# Changes to a minibinder against a Capnocytophaga SMI1/KNR4 family protein

The target is an SMI1/KNR4 family protein from Capnocytophaga.

Target sequence: MEIDKNYIEEKMVTLPNGLGKSSNRVQNEWITSKEEKFGIVLPDEYKWFVQHYDFIVLWGEPTKTIFPIELQDEADQDIFNTYFWNLELDETNKDRLFFLESEIGSFFFEIKNGIASDEVYFCESPDDEYSLYAPTFFSFLEKEISHYYSEQA

Starting binder sequence: MDDEELDEKVEELREYVEDNADDLKEDYLDDDDPDDDFEIKHIMVNESGNEVKGLVLVSYDGKKYVFLFAEEDDEFEVLSGYDARDRRIKIR

Here is the predicted structure of the unmutated complex.
Amino acid sequence: MEIDKNYIEEKMVTLPNGLGKSSNRVQNEWITSKEEKFGIVLPDEYKWFVQHYDFIVLWGEPTKTIFPIELQDEADQDIFNTYFWNLELDETNKDRLFFLESEIGSFFFEIKNGIASDEVYFCESPDDEYSLYAPTFFSFLEKEISHYYSEQA
Amino acid sequence: MDDEELDEKVEELREYVEDNADDLKEDYLDDDDPDDDFEIKHIMVNESGNEVKGLVLVSYDGKKYVFLFAEEDDEFEVLSGYDARDRRIKIR
Repeated sequence: MEIDKNYIEEKMVTLPNGLGKSSNRVQNEWITSKEEKFGIVLPDEYKWFVQHYDFIVLWGEPTKTIFPIELQDEADQDIFNTYFWNLELDETNKDRLFFLESEIGSFFFEIKNGIASDEVYFCESPDDEYSLYAPTFFSFLEKEISHYYSEQA
Repeated sequence: MDDEELDEKVEELREYVEDNADDLKEDYLDDDDPDDDFEIKHIMVNESGNEVKGLVLVSYDGKKYVFLFAEEDDEFEVLSGYDARDRRIKIR
């Protein structure tokens, strides 16, 4: 079953606590400038998501987004900054572009030849083997948002 | 919430952090020096259904921190704080 942006938008509107807007208002120029600078192409679904919603809080943790260019290197809430700081810590992170890090584990896109995967992977800790969690970012969102909001009265 | 209401929430959260800076320093950064700079670098407010969340990047004493806030009953509360260089290092 294909999950596209229209499905995500409809899902967001119909949920009791669906996503609205964010004040960060991610600009396309921030994304394309950083993709070019760092040589990593982000998945289309993730780029659409940050431009429309910026971040969502899952498991008590914010998903990573794209900061304004003038704030590059300021915090690990920027997905590229997280990548390079993690790489400084351990070279085994070179293929993992993390977008959510939580107490239950971390979610990432796999990088191959400068292209981040459509697939979302999960690992419980840095030393653990990873597994396919969702075939796309939108599938990840549908799964996690539905789980989160199903606990509402 | 529309863009104007979101911008108003950003300013409300800014005032909250500024008004409670000494408490944040003492409770989360284990430092009560009132003269040290506590500078807000970035505020991001997101509305998700009936919930409002805020992320605030702060510079203090040469280090950077991120605080996650939620609004409950028209009052902000701190959900977590962590080192801006590595969110896996919680400060509380």

All structures and effects on binding described here are computed, not measured.

1. Phenylalanine in place of Leu55, on the binder's second strand, is predicted to weaken binding. The leucine rests against target Phe55 and Pro62, whereas the ring meets target Phe67 and Gln77, and binder Val66 loses its contact with Gln77. The larger side chain probably cannot settle into the leucine's space. The starting design remains the current lead.

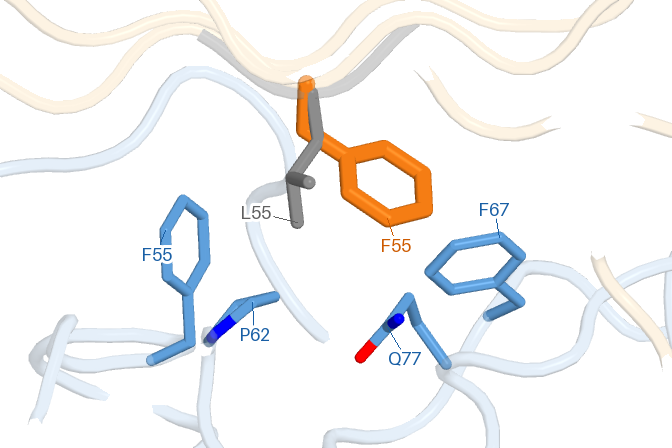
Phenylalanine (orange) in place of binder Leu55 (gray), with target Phe55, Pro62, Phe67 and Gln77 in blue. Only one of the repeated predictions is pictured each time, with dashes for its possible hydrogen bonds; the discussion ignores those that don't recur across predictions.

2. With isoleucine in place of His42 on the first strand and phenylalanine in place of Glu51 on the second, the modelled interaction gets weaker. His42 hydrogen-bonds to target Asn24 and lies against Phe67, Pro68 and Leu71; isoleucine keeps none of this. Position 51 trades a hydrogen bond to target Tyr148 for contact with Pro16. Either change could be responsible, and both are dropped.

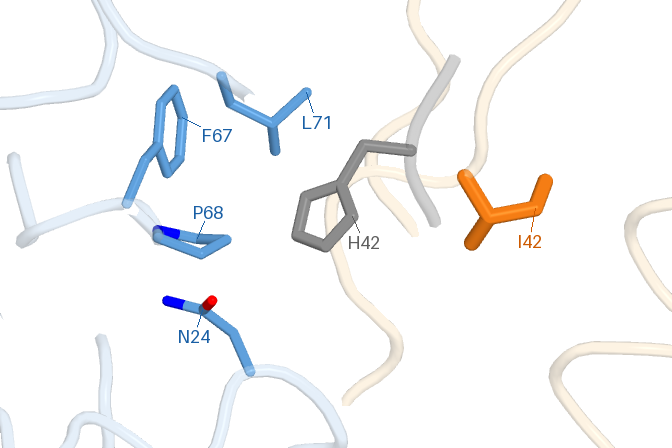
Isoleucine in place of binder His42, with target Asn24, Phe67, Pro68 and Leu71.

3. Asparagine in place of Asp83, in a binder loop, leaves predicted binding about the same. Neither residue has a lasting contact with the target, so this charge seems to matter little, although some contacts rearrange elsewhere. Aspartate stays.

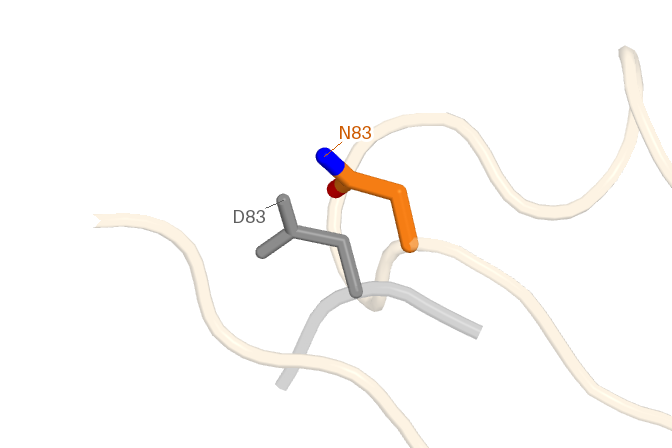
Asparagine in place of binder Asp83, with no target residue near enough to show.

4. Glutamine in place of Ser48, on the first strand, is predicted to strengthen binding. Serine hydrogen-bonds to the backbone of target Asn17. Glutamine instead bonds to the backbone of target Val57 and lies against Leu19 and Val57. Its extra length plausibly supplies nonpolar contact while still giving the polar tip a partner. This mutant becomes the current lead.

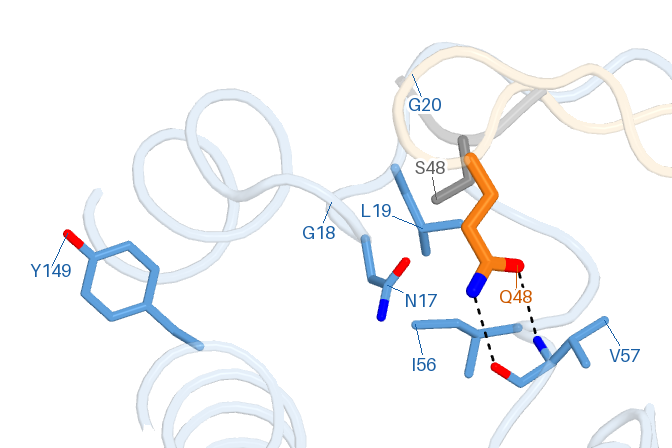
Glutamine in place of binder Ser48, among target residues including Asn17, Leu19, Ile56 and Val57.

5. Glutamine in place of Tyr82 on the fourth strand, together with lysine in place of Arg87 in the following loop, makes little difference to predicted binding. Position 82 loses its hydrogen bond to target Glu61 and its packing against Glu61 and Pro62. Position 87 leaves target Asp76, Asn86 and Glu101 for Trp85 and a salt bridge with Glu88. The binder also shifts, so new contacts may offset the losses. Neither change is kept.

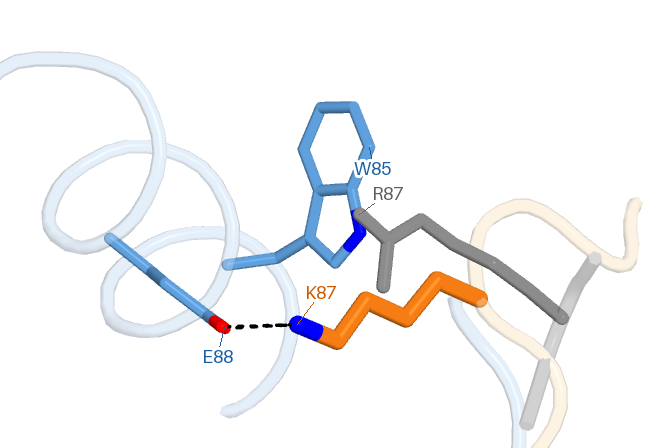
Lysine in place of binder Arg87, with target Trp85 and Glu88 and the earlier binder superposed on the new pose.

6. With lysine in place of His42, the modelled interaction gets stronger. The hydrogen bond to target Asn24 survives, while packing moves from target Pro68 and Leu71 to Phe67, and neighbouring binder Lys41 gains a salt bridge with target Glu74. Unlike the isoleucine tried earlier, lysine offers a hydrogen-bond donor on a flexible hydrocarbon stem, which may suit this partly polar patch. The current lead now carries Lys42 and Gln48.

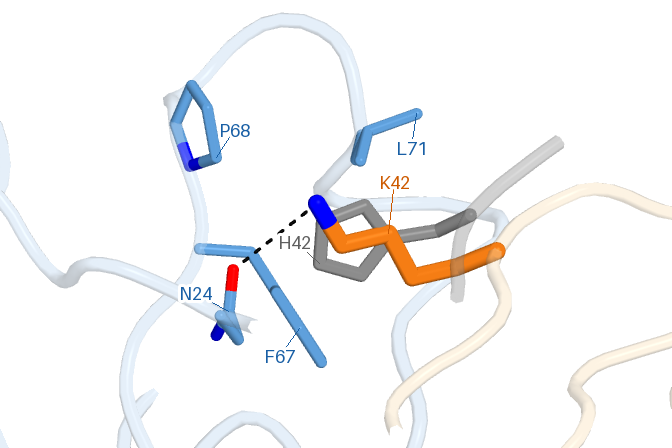
Lysine in place of binder His42, with target Asn24, Phe67, Pro68 and Leu71.

7. Lysine in place of Arg85, in the loop after the fourth strand, is predicted to weaken binding. Arginine lies against target Trp85, but lysine only grazes that ring and target Asp73. Since the charge is conserved, poorer packing is the likely cause, at least with the loop as it stands. The current lead is unchanged.

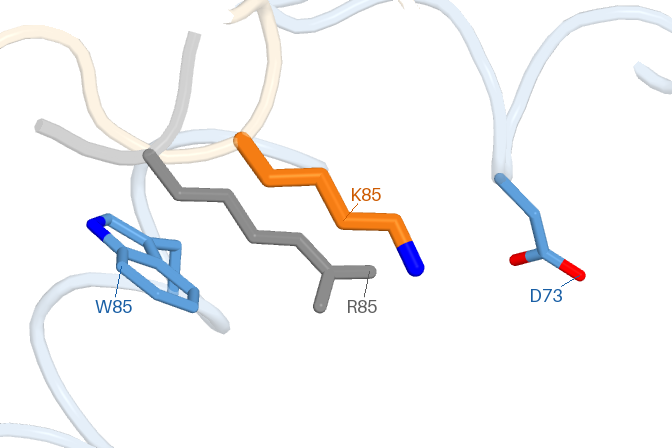
Lysine in place of binder Arg85, beside target Asp73 and Trp85.

8. Leucine in place of Asp3, on the first helix, leaves the modelled interaction about as strong as before. Aspartate forms salt bridges with target Lys21 and Arg25, whereas leucine meets target Leu19 and Tyr53. The whole binder sits differently, so this is better read as an alternative arrangement than as a local exchange. It is not carried forward.

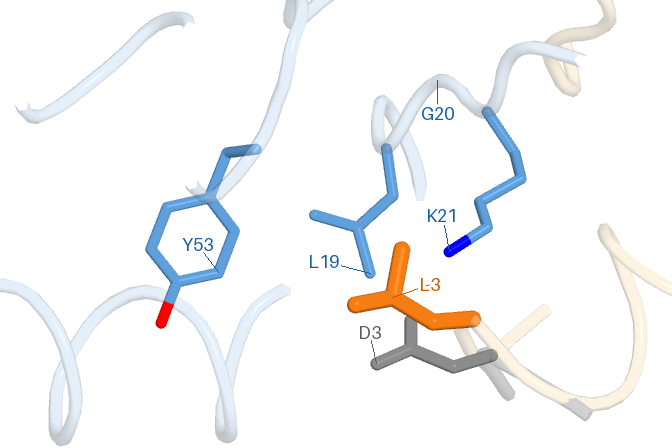
Leucine in place of binder Asp3, with target Leu19, Gly20, Lys21 and Tyr53 and the earlier binder superposed on the new pose.

9. Lysine in place of Arg85 and glycine in place of Asp86 are together predicted to strengthen binding. Lys85 now rests on target Trp85. Asp86 has no steady partner, and the glycine only brushes target Asp76. Because the lysine alone is unfavourable on the same lead, the glycine appears to make the difference, perhaps by freeing the loop or removing a negative charge near Asp76. Both changes enter the current lead, although binder Asp3 and Asp7 lose their salt bridges with target Arg25.

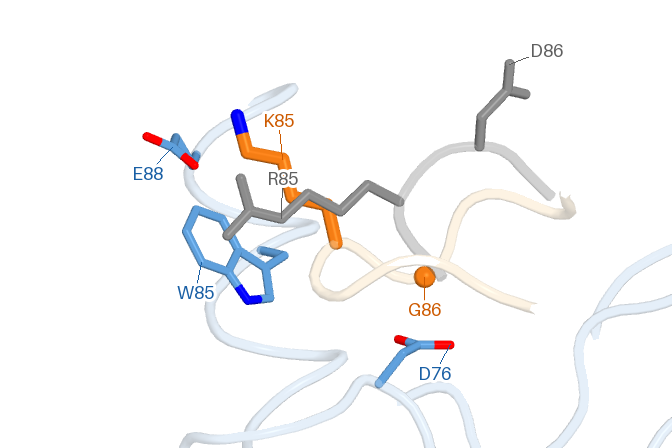
Lysine and glycine in place of binder Arg85 and Asp86, with target Asp76, Trp85 and Glu88.

10. Histidine in place of Lys64, on the third strand, makes the modelled interaction weaker. Both side chains lie against target Glu74, but the lysine's salt bridge becomes a hydrogen bond. A mostly neutral histidine is probably a poorer partner for that carboxylate, and lysine stays.

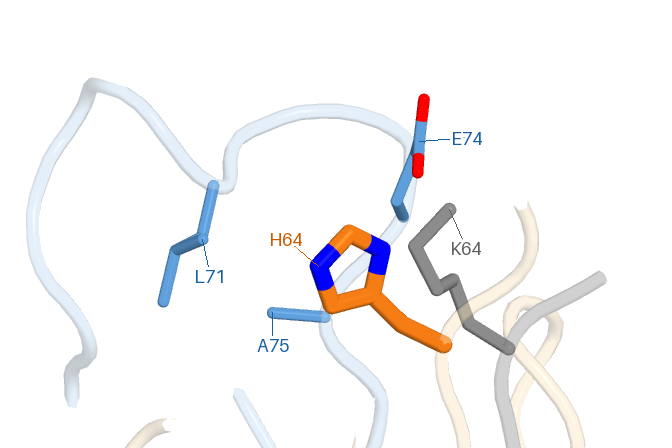
Histidine in place of binder Lys64, with target Leu71, Glu74 and Ala75.

11. Lysine in place of Leu6, on the first helix, is predicted to weaken binding. It keeps the leucine's contacts with target Lys21, Ser22 and Ser23 and adds a hydrogen bond to the Lys21 backbone. However, binder Asp3 loses its salt bridge to that stretch, Val45 its backbone pairing and Asn46 a hydrogen bond. These losses seem to outweigh the gain, and the mutant is set aside.

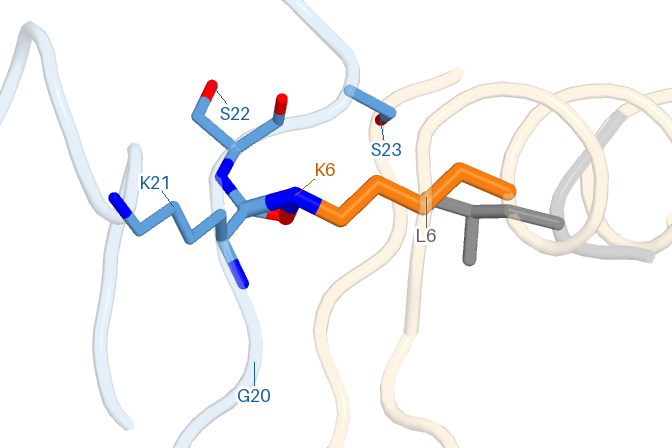
Lysine in place of binder Leu6, alongside target Gly20 through Ser23.

12. With arginine in place of Val10, on the same helix, the modelled interaction gets much weaker. Either residue only skims target Ser23, so the direct contacts do not explain so large an effect. Binder Asn46 and Glu47 lose hydrogen bonds to target Ser22 and Lys21, hinting that the bulky, charged side chain disturbs the nearby strand. Valine is retained.

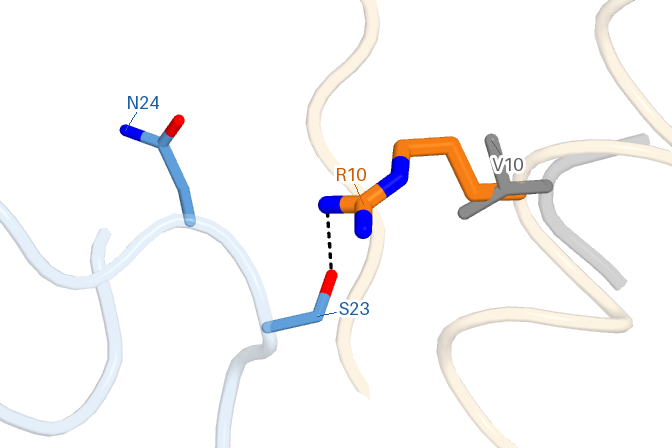
Arginine in place of binder Val10, with target Ser23 and Asn24.

13. Alanine in place of Arg14 on the first helix, combined with lysine in place of Met44 on the first strand, is predicted to weaken binding. Position 14 has no stable target contact either way. Lys44 keeps the methionine's contacts with target Asn24 and Phe67, and gains a salt bridge to Asp54 and a hydrogen bond to the Ile66 backbone. Meanwhile binder Asn46 and Gln48 lose hydrogen bonds to target Ser22 and Asn17. The cost cannot be assigned to one change, and neither is kept.

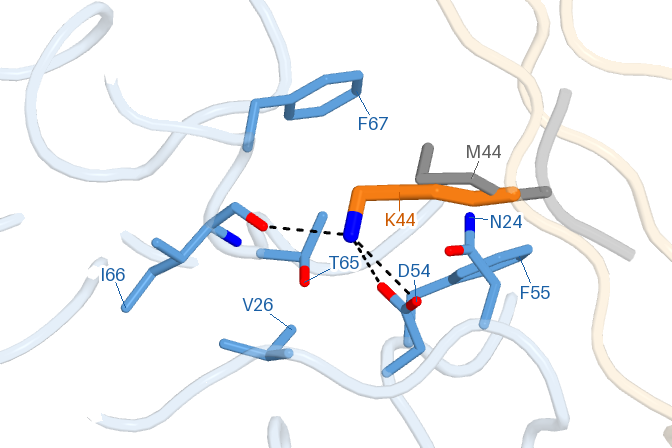
Lysine in place of binder Met44, among target residues including Asn24, Asp54, Ile66 and Phe67.

14. Glutamate in place of Asp3 has no clear effect on predicted binding. The salt bridge with target Lys21 fades to a glancing contact, while the backbone of binder Met1 gains a hydrogen bond to that lysine, possibly in compensation. The current lead keeps aspartate.

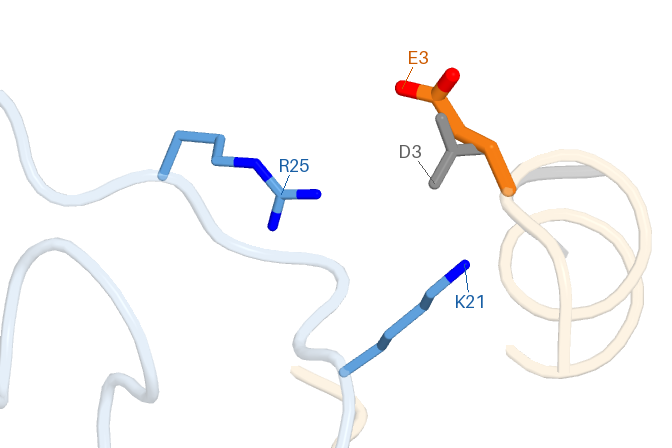
Glutamate in place of binder Asp3, with target Lys21 and Arg25.

15. With histidine in place of both Lys53 on the second strand and Lys64 on the third, the modelled interaction gets weaker. His53 covers target Phe55 and Val57 as the lysine does, while His64 again gives up the salt bridge with target Glu74. That change is unfavourable alone and could account for the result, leaving the effect of His53 uncertain. Both lysines stay.

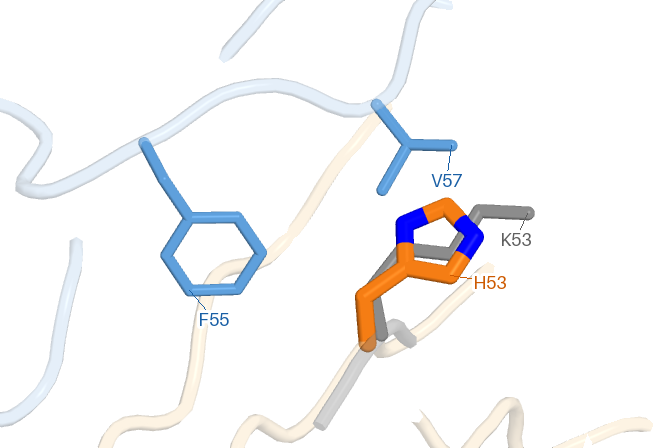
Histidine in place of binder Lys53, with target Phe55 and Val57.

16. Isoleucine in place of Leu68, on the third strand, is predicted to weaken binding. Its contact moves from target Val57 to Pro62, while binder Leu55 loses its packing on Pro62 and binder Tyr82 its packing on target Glu61. The two side chains are the same size, so branching closer to the backbone probably upsets the fit with the neighbours. The change is dropped.

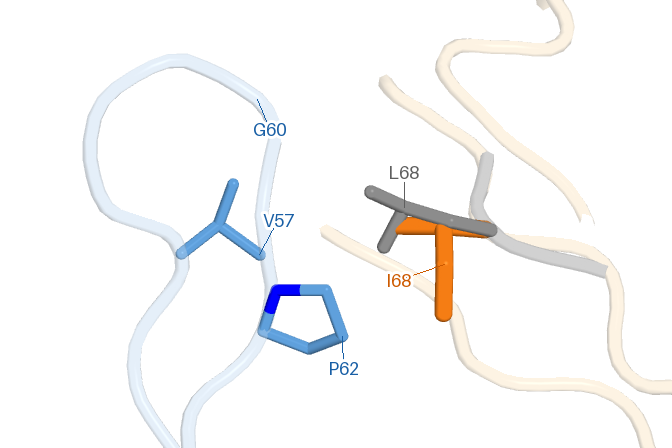
Isoleucine in place of binder Leu68, with target Val57, Gly60 and Pro62.

The best design overall is mutant 9, which carries Lys42, Gln48, Lys85 and Gly86. It is predicted to bind far better than the starting design, and its interface is modelled with confidence.

Final binder sequence: MDDEELDEKVEELREYVEDNADDLKEDYLDDDDPDDDFEIKKIMVNEQGNEVKGLVLVSYDGKKYVFLFAEEDDEFEVLSGYDAKGRRIKIR

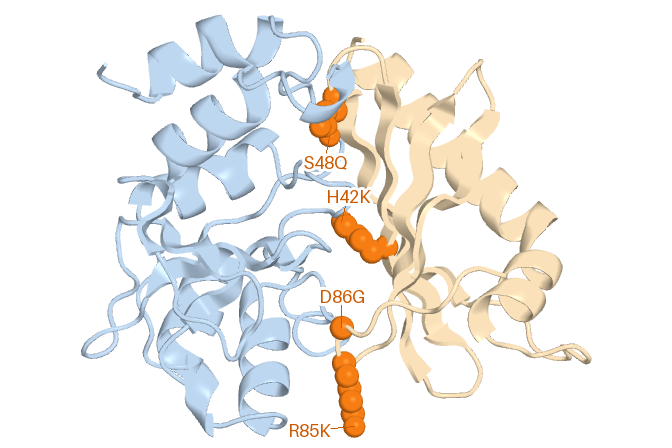
The final complex, with the target pale blue, the binder pale orange and side chains that differ from the start as orange spheres.

The predictions favor a binder whose first strand and the loop after it pair, through the backbones of Val45, Glu47 and Gly49, with the target loop from Gly18 to Ser23. Along that strand they favor side chains that both pack and hydrogen-bond: lysine at 42 for target Asn24, asparagine at 46 for target Ser22 and Phe55, and glutamine at 48 for target Asn17 and Val57. The adjoining helix fares better with nonpolar Leu6 and Val10 than with long, positively charged residues, especially at position 10.

Across the sheet, the models prefer leucines at binder positions 55 and 68 against target Phe55, Val57 and Pro62, and a positive charge at 64 opposite target Glu74. In the last loop they favor contact with target Trp85 from position 85, where lysine does well with glycine beside it but poorly with aspartate. Binder positions 3 and 83 appear tolerant of the changes tried. The things to avoid, on these predictions, are extra bulk at 55, altered branching at 68, and new polar contacts that come at the expense of the first strand's hydrogen bonds to the target.